Mutating a nanobody against a DUF1934 protein

The target was a DUF1934 domain-containing protein from Bacillota.

Target sequence: MEGNVKVHVESRTRLPDMEDVLHFRGSGTLERTPSGWQLRYQARSDEDGSLMTSELWLEDCGCVTLRSGNSYRMRLDPAAPTALHLPTEEGVLALDVAAHELLWELEQEEQGHITLDYSLHMGQTPVSALTVRLELYQE

Starting nanobody, numbered sequentially along the chain: EVQLVESGGGLVQPGGSLRLSCAASGGSSSASITGWFRQAPGKEREFVAAINPRKGKTAYADSVKGRFTISADNSKNTAYLQMNSLKPEDTAVYYCAKISGYVFGDWGQGTLVTVSS

Computed backbone of the complex, before any changes:
């Protein structure tokens, strides 16, 4: 599927003894690239109305790069941990990203699926584990 | 974007108490999870406590259970960390953070807590 899409996002965050699920709805564009897929979208949280602006590069090799607005860029690589650098008032906070399962099915014309399963660490200390599911519908 | 400002740090004797605040401003008012983390000199930043203000659920690192209490006042868009029975090993810069869909993506500047006699 390519072109204009509706996007539904479920972001499940797991912490010690705690879990939360956020739902976002919006729209964007999906393009086939020479090396994979590119999704650009904006969506609002059902829970609090916050806006998420995101760009995903889904590589045929199995890696994912995510850009969240102008804030940060995160690479997910199932073969090796990667570094995430978050801007803060003091400078840049570094987190380690461990990707577990990164899957997508985007060849169908009517509906597409993306699943990103990963965890974030500060050194050896776990911060959170996330499962992000995107459902795409051709407009 | 959401701005987070921590306050309430300072110097305290062992056994003492402090209350940290994390005030959020800008962007949409958020009922998302707020977490507290800390970084002691020469150590990695570590999880301390978290609260889900929509569900009232809380979580704590084992090293602070029974001594620290996290709470939220949604009318002030503020989370609190009440720290009791403080020990020298609690000395650290304390940071609050909020979830942004993919990560804890909004972080405060930190507030220093020093526990020494």
């Amino acid at each position: 599927m390519e072109g204009n899409v509706k996007v539904h996002v479920e972001s499940r965050t797991r912490l010690p003894d705690m879990e939360d699920v956020l739902h976002f709805r919006g729209s964007g564009t999906l393009e086939r690239t020479p090396s994979g897929w590119q999704l650009r979208y904006q969506a609002r949280s059902d829970e609090d109305g916050s806006l998420m602006t995101s760009e995903l590069w889904l590589e045929d090799c199995g890696c994912v790069t995510l850009r969240s607005g102008n804030s940060y860029r995160m690479r997910l690589d199932p073969a090796a941990p990667t570094a995430l650098h978050l801007p803060t008032e003091e400078g840049v906070l570094a987190l380690d990203v461990a990707a577990h399962e990164l899957l997508w099915e985007l060849e169908q014309e009517e509906q597409g699926h993306i699943t990103l399963d990963y965890s974030l660490h500060m050194g050896q200390t776990p911060v959170s584990a996330l499962t992000v599911r995107l459902e795409l519908y051709q407009e | 974007e959401v701005q987070l400002v921590e306050s309430g740090g300072g110097l305290v004797q062992p056994g003492g108490s402090l209350r940290l605040s994390c005030a959020a401003s800008g962007g949409s008012s958020s009922a998302s999870i707020t977490g507290w983390f800390r970084q002691a000199p020469g150590k990695e930043r570590e999880f301390v406590a978290a609260i889900n203000p929509r569900k009232g659920k809380t979580a704590y690192a084992d090293s602070v259970k029974g001594r620290f209490t996290i709470s939220a006042d949604n009318s002030k868009n503020t989370a609190y960390l009440q720290m009791n029975s403080l020990k020298p090993e609690d000395t650290a810069v304390y940071y609050c953070a909020k979830i942004s869909g993919y990560v804890f993506g909004d972080w405060g500047q930190g507030t220093l807590v020093t526990v020494s006699s």

Every structure and binding outcome here came from prediction, and nothing was measured.

The first variant carried Val103Glu in the binder's CDR3, where valine lay against target Tyr72, Met74 and Leu120. Computed binding stayed about level, and valine was kept. The binder repositioned, and glutamate hydrogen-bonded to target Ser54 and Tyr118 and touched Leu66. These contacts may have offset the lost hydrophobic packing.

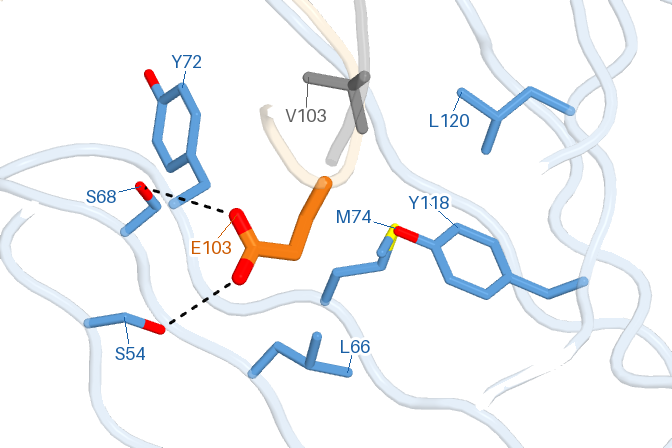
Val103Glu, with the old side chain in gray, the new one in orange and target residues, including Ser54, Tyr72 and Tyr118, in blue. Dashes in these pictures mark polar contacts in a single prediction; some don't hold up in repeat predictions, and the text doesn't count them.

Ile33Asn changed a CDR1 residue nestled against target Leu15, Met18 and Asp20. The calculation disfavored it. Asparagine only grazed Asp20, suggesting that a polar amide was a poor substitute for isoleucine beside leucine and methionine.

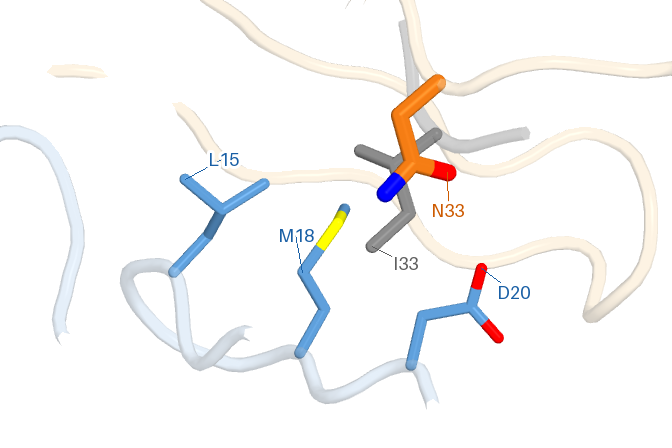
Ile33Asn with target Leu15, Met18 and Asp20.

Ser28Asp altered a CDR1 serine that brushed the target's Asp48, Gly49 and Ser50. Predicted affinity was essentially unchanged, so serine stayed. Aspartate made only faint contact with Asp48, probably too peripheral for its charge to matter.

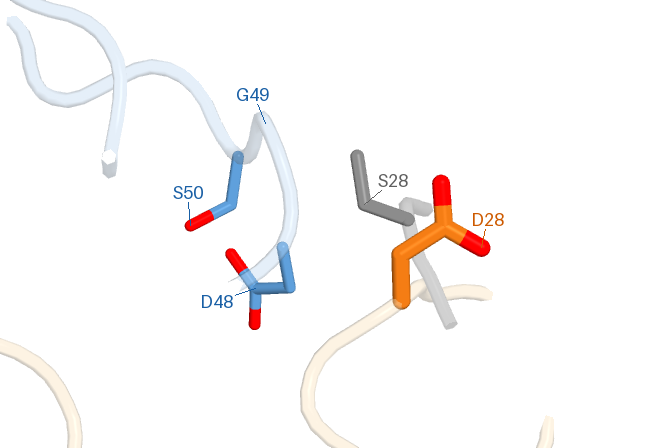
Ser28Asp with target Asp48, Gly49 and Ser50.

In CDR2, Asn52Arg replaced a residue that touched target Met18 and hydrogen-bonded to Asp20. Computed binding went up, and this variant became the parent sequence. Arginine formed salt bridges with target Asp20 and Glu47, while binder Arg54 gave up its own bridge to Asp20. Binder Lys65 also paired with target Asp17. A long, positive side chain able to reach two carboxylates likely suited this acidic patch.

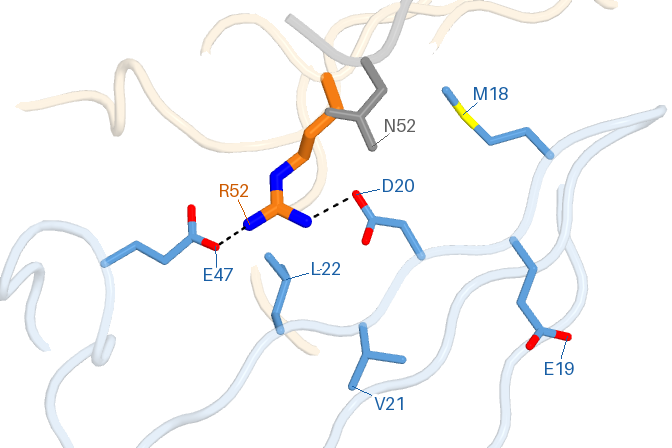
Asn52Arg with target Met18, Asp20 and Glu47.

Gly105Pro changed a CDR3 glycine in marginal contact with target Leu86. The mutation was expected to reduce affinity. Proline reached target Leu120, but the binder moved and its framework Glu44 lost contacts with target Gly123 and Thr125. Proline's restricted backbone may have fitted the loop less well.

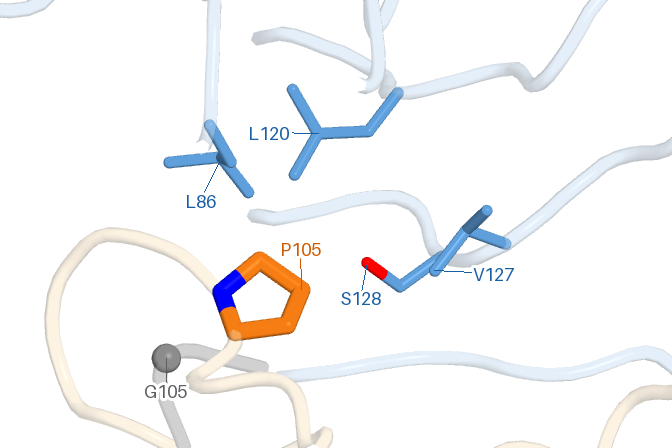
Gly105Pro with target Leu86, Leu120 and Val127.

Ala31Tyr enlarged a CDR1 residue that rested on target Glu47. Computed binding went down. Tyrosine lay against Asp48 instead, and binder Glu44 and Lys57 lost hydrogen bonds to the target backbone. The bulky ring may have disturbed the fit beside this acidic loop.

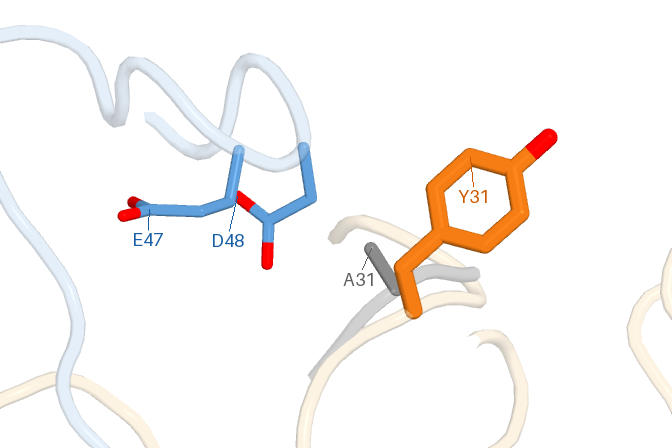
Ala31Tyr with target Glu47 and Asp48.

Tyr102Pro replaced a well-connected CDR3 residue. Tyrosine touched target Met52, Ser54, Leu66 and Val132, hydrogen-bonded to Tyr41 and Ser54, and bonded through its backbone to Tyr118. The calculation strongly disfavored this variant. The binder settled differently, with proline against target Val9, Ser11, Phe24, Met52 and Val132 and none of those hydrogen bonds. Losing the aromatic ring and the backbone NH together probably outweighed the new packing.

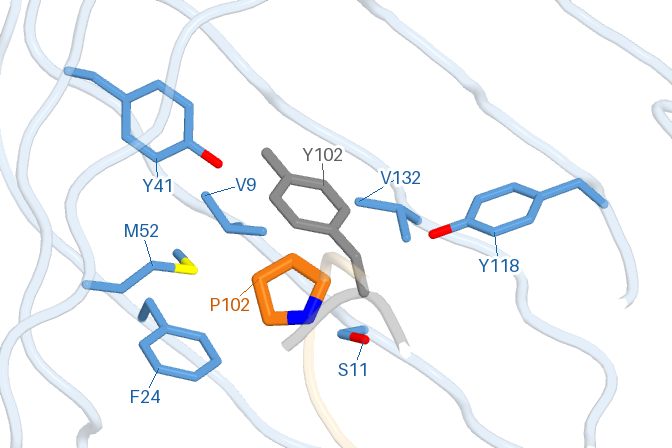
Tyr102Pro with target Phe24, Met52, Tyr118 and Val132.

Tyr102Phe removed only the hydroxyl from the same binder residue, the group suited to bonding with target Tyr41 and Ser54. It was expected to enhance affinity and joined Arg52 in the parent sequence. Phenylalanine kept Met52, Leu66, Val132 and the backbone bond to Tyr118, and added contacts with Val9 and Ser11 and a backbone bond to Tyr72. This largely hydrophobic pocket apparently valued the ring more than the hydroxyl. Burying a polar group costs it its water, and hydrogen bonds do not always repay that cost.

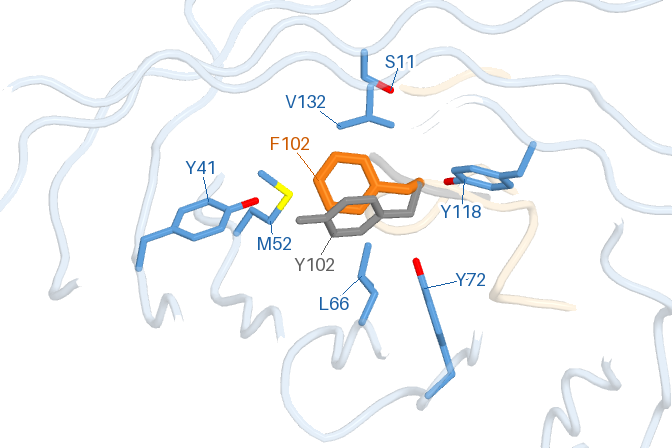
Tyr102Phe with target Tyr41, Met52, Leu66 and Val132.

Phe102Leu exchanged that ring, seated among target Met52, Leu66 and Val132, for a branched aliphatic group. Computed binding fell sharply. Leucine retained Met52, Val132 and the bond to Tyr118, but lost Val9, Ser11, Leu66 and the bond to Tyr72. Hydrophobicity alone seemed insufficient without the size and flat shape of a ring.

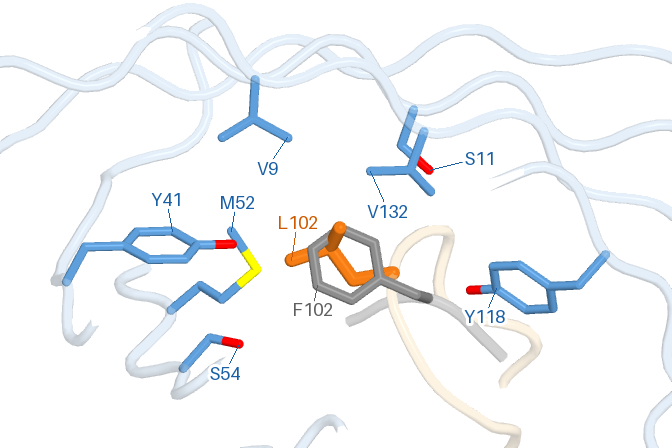
Phe102Leu with target Met52, Tyr118 and Val132.

Arg54Leu changed a CDR2 residue that had no consistent target contact in the parent sequence. The calculation was about neutral, and arginine remained. Leucine leaned on target Glu47. With binder Arg52 already pairing with the nearby carboxylates, this second positive charge was probably dispensable.

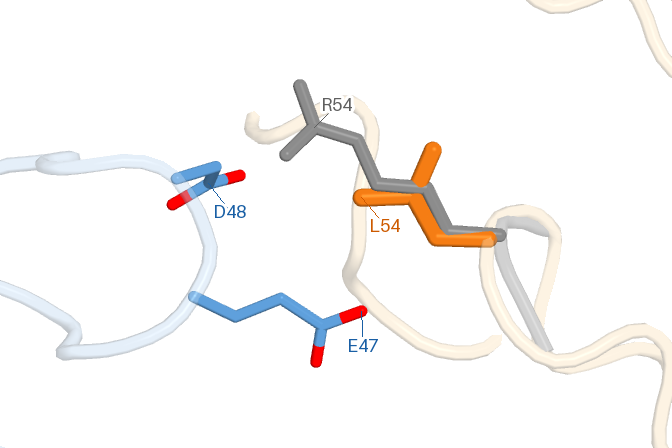
Arg54Leu with target Glu47 and Asp48.

Phe102Ser put a small polar residue in place of the binder ring that contacted target Met52, Leu66 and Val132. A large loss of affinity was predicted. The binder changed position, and serine merely skimmed target Ser68, Tyr118 and Leu130. Like proline and leucine, it presumably could not fill the pocket as an aromatic ring did.

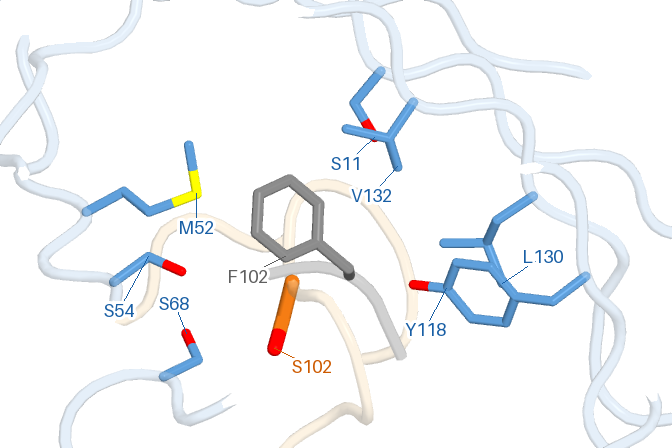
Phe102Ser with target Met52, Tyr118, Leu130 and Val132.

Asp106Ser changed a CDR3 aspartate with no lasting contact to the target. Computed binding dropped steeply. Serine made no lasting contact either, while binder Ser29, Ile33 and Glu44 lost contacts with target Asp48, Thr13 and Thr125, respectively. The local contacts did not explain so large an effect, though aspartate may have helped shape CDR3.

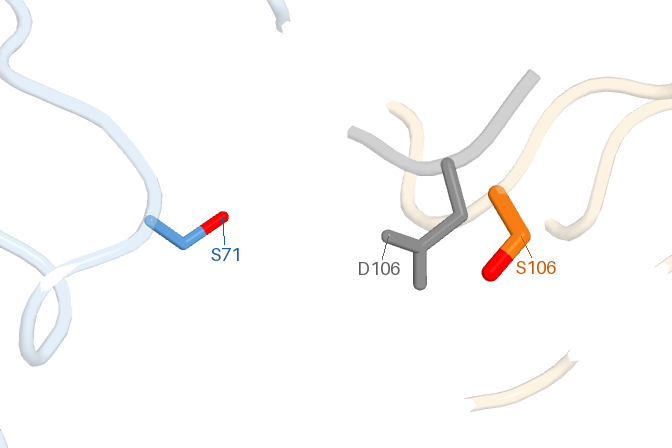
Asp106Ser with target Ser71.

Ser30Met lengthened a CDR1 residue that lightly touched target Asp48. This variant was disfavored by the calculation. Methionine found no stable partner, binder Ser29 lost its hydrogen bond to Asp48, and binder Arg52 lost its salt bridge to Glu47. A longer nonpolar side chain may have unsettled the neighboring polar contacts.

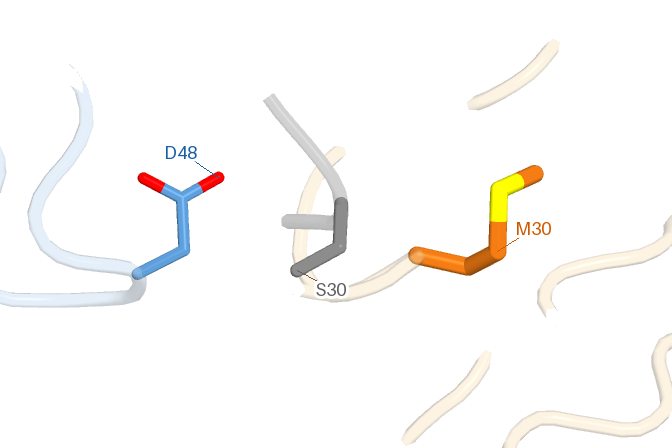
Ser30Met with target Asp48.

Ala50Asp introduced a charge in CDR2, where alanine sat at the edge of contact with target Leu15 and Met18. It was strongly disfavored, and the prediction yielded no reliable arrangement of the complex. New contacts therefore could not be assigned, but a carboxylate would plausibly be costly to bury beside these nonpolar residues.

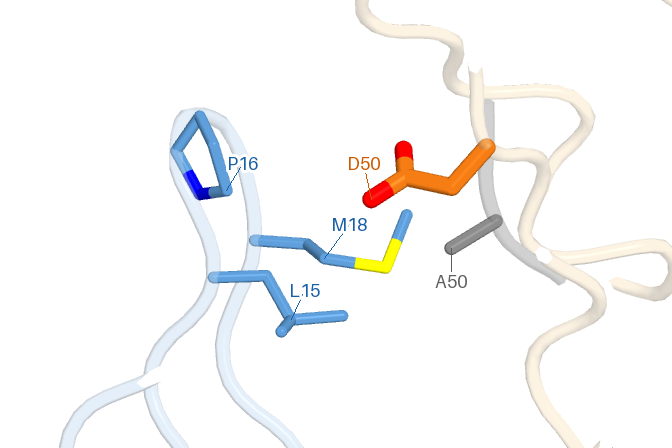
Ala50Asp with target Leu15, Pro16 and Met18.

Ile99His replaced a CDR3 residue that only just reached target Thr13. The calculation favored it, and histidine entered the parent sequence. Its ring rested against both Thr13 and Leu130. Binder Ser29 and Gly101 gained hydrogen bonds to target Ser50 and Ser11, although binder Phe102 lost contact with Val9 and Ser11. The flat, partly polar ring probably fitted this mixed surface better than isoleucine.

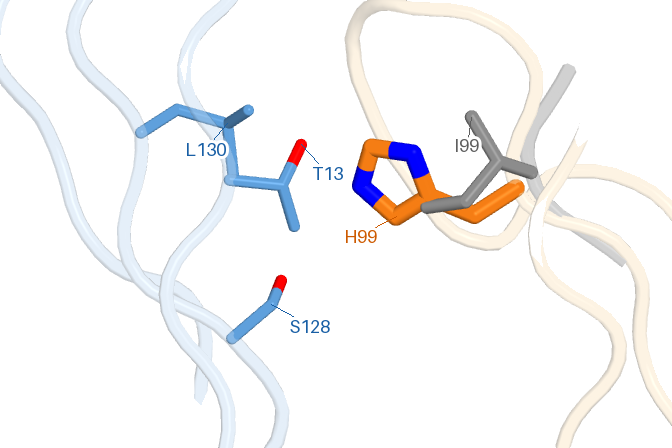
Ile99His with target Thr13, Ser128 and Leu130.

Ser29Tyr changed a CDR1 serine that hydrogen-bonded to target Asp48 and Ser50. Computed binding hardly moved, and serine was retained. Tyrosine only brushed Ser50, and binder Ser30 and Ala31 lost contacts with target Asp48 and Glu47. Why these losses cost so little was unclear, but these particular contacts may have contributed little.

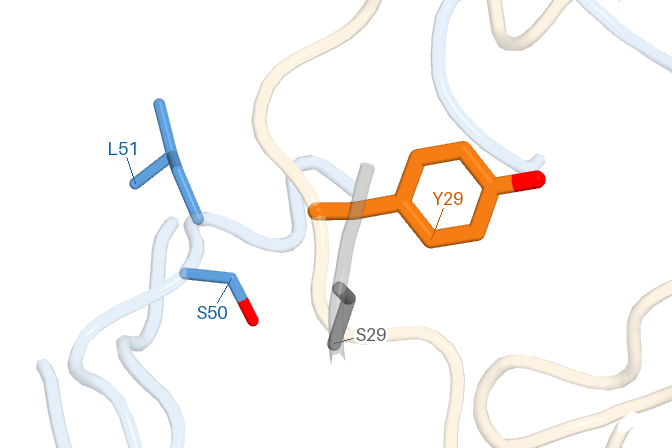
Ser29Tyr with target Ser50 and Leu51, showing the old binder superimposed on the new pose.

The best design overall combined Asn52Arg, Ile99His and Tyr102Phe. Its computed binding was far above that of the starting nanobody, and its interface was predicted with confidence.

Final sequence: EVQLVESGGGLVQPGGSLRLSCAASGGSSSASITGWFRQAPGKEREFVAAIRPRKGKTAYADSVKGRFTISADNSKNTAYLQMNSLKPEDTAVYYCAKHSGFVFGDWGQGTLVTVSS

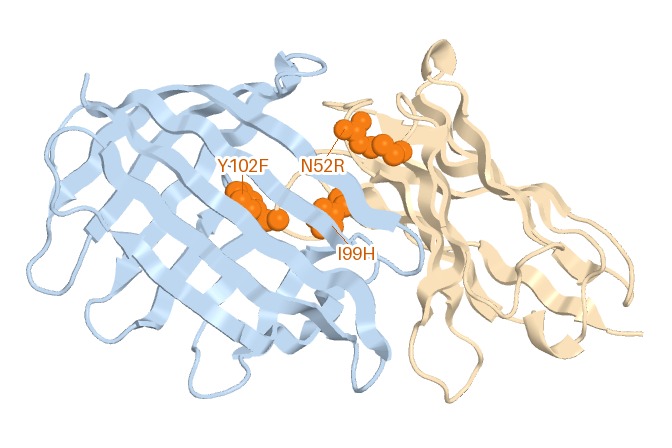
The whole final complex, with the target in pale blue, the binder in pale orange and the side chains that differ from the start as orange spheres.

Against this target, the predictions favored an aromatic ring at binder position 102, in the pocket formed by target Met52, Leu66 and Val132. Phenylalanine did best, with its backbone bonded to target Tyr118. They also favored arginine at binder position 52, bridging target Asp20 and Glu47, and histidine at 99, against target Thr13 and Leu130. Isoleucine suited position 33, beside target Leu15 and Met18. Binder Phe37, Phe104 and Trp107 supplied further nonpolar contacts around target Val127, Leu15 and Met122, although they were never varied.

Binder positions 28, 29, 54 and 103 each tolerated the one substitution tried. The predictions argued against proline, leucine or serine at 102, asparagine at 33, aspartate at 50, proline at 105, and the larger methionine and tyrosine at 30 and 31, respectively. They also favored keeping binder Asp106, even though it made no consistent contact with the target.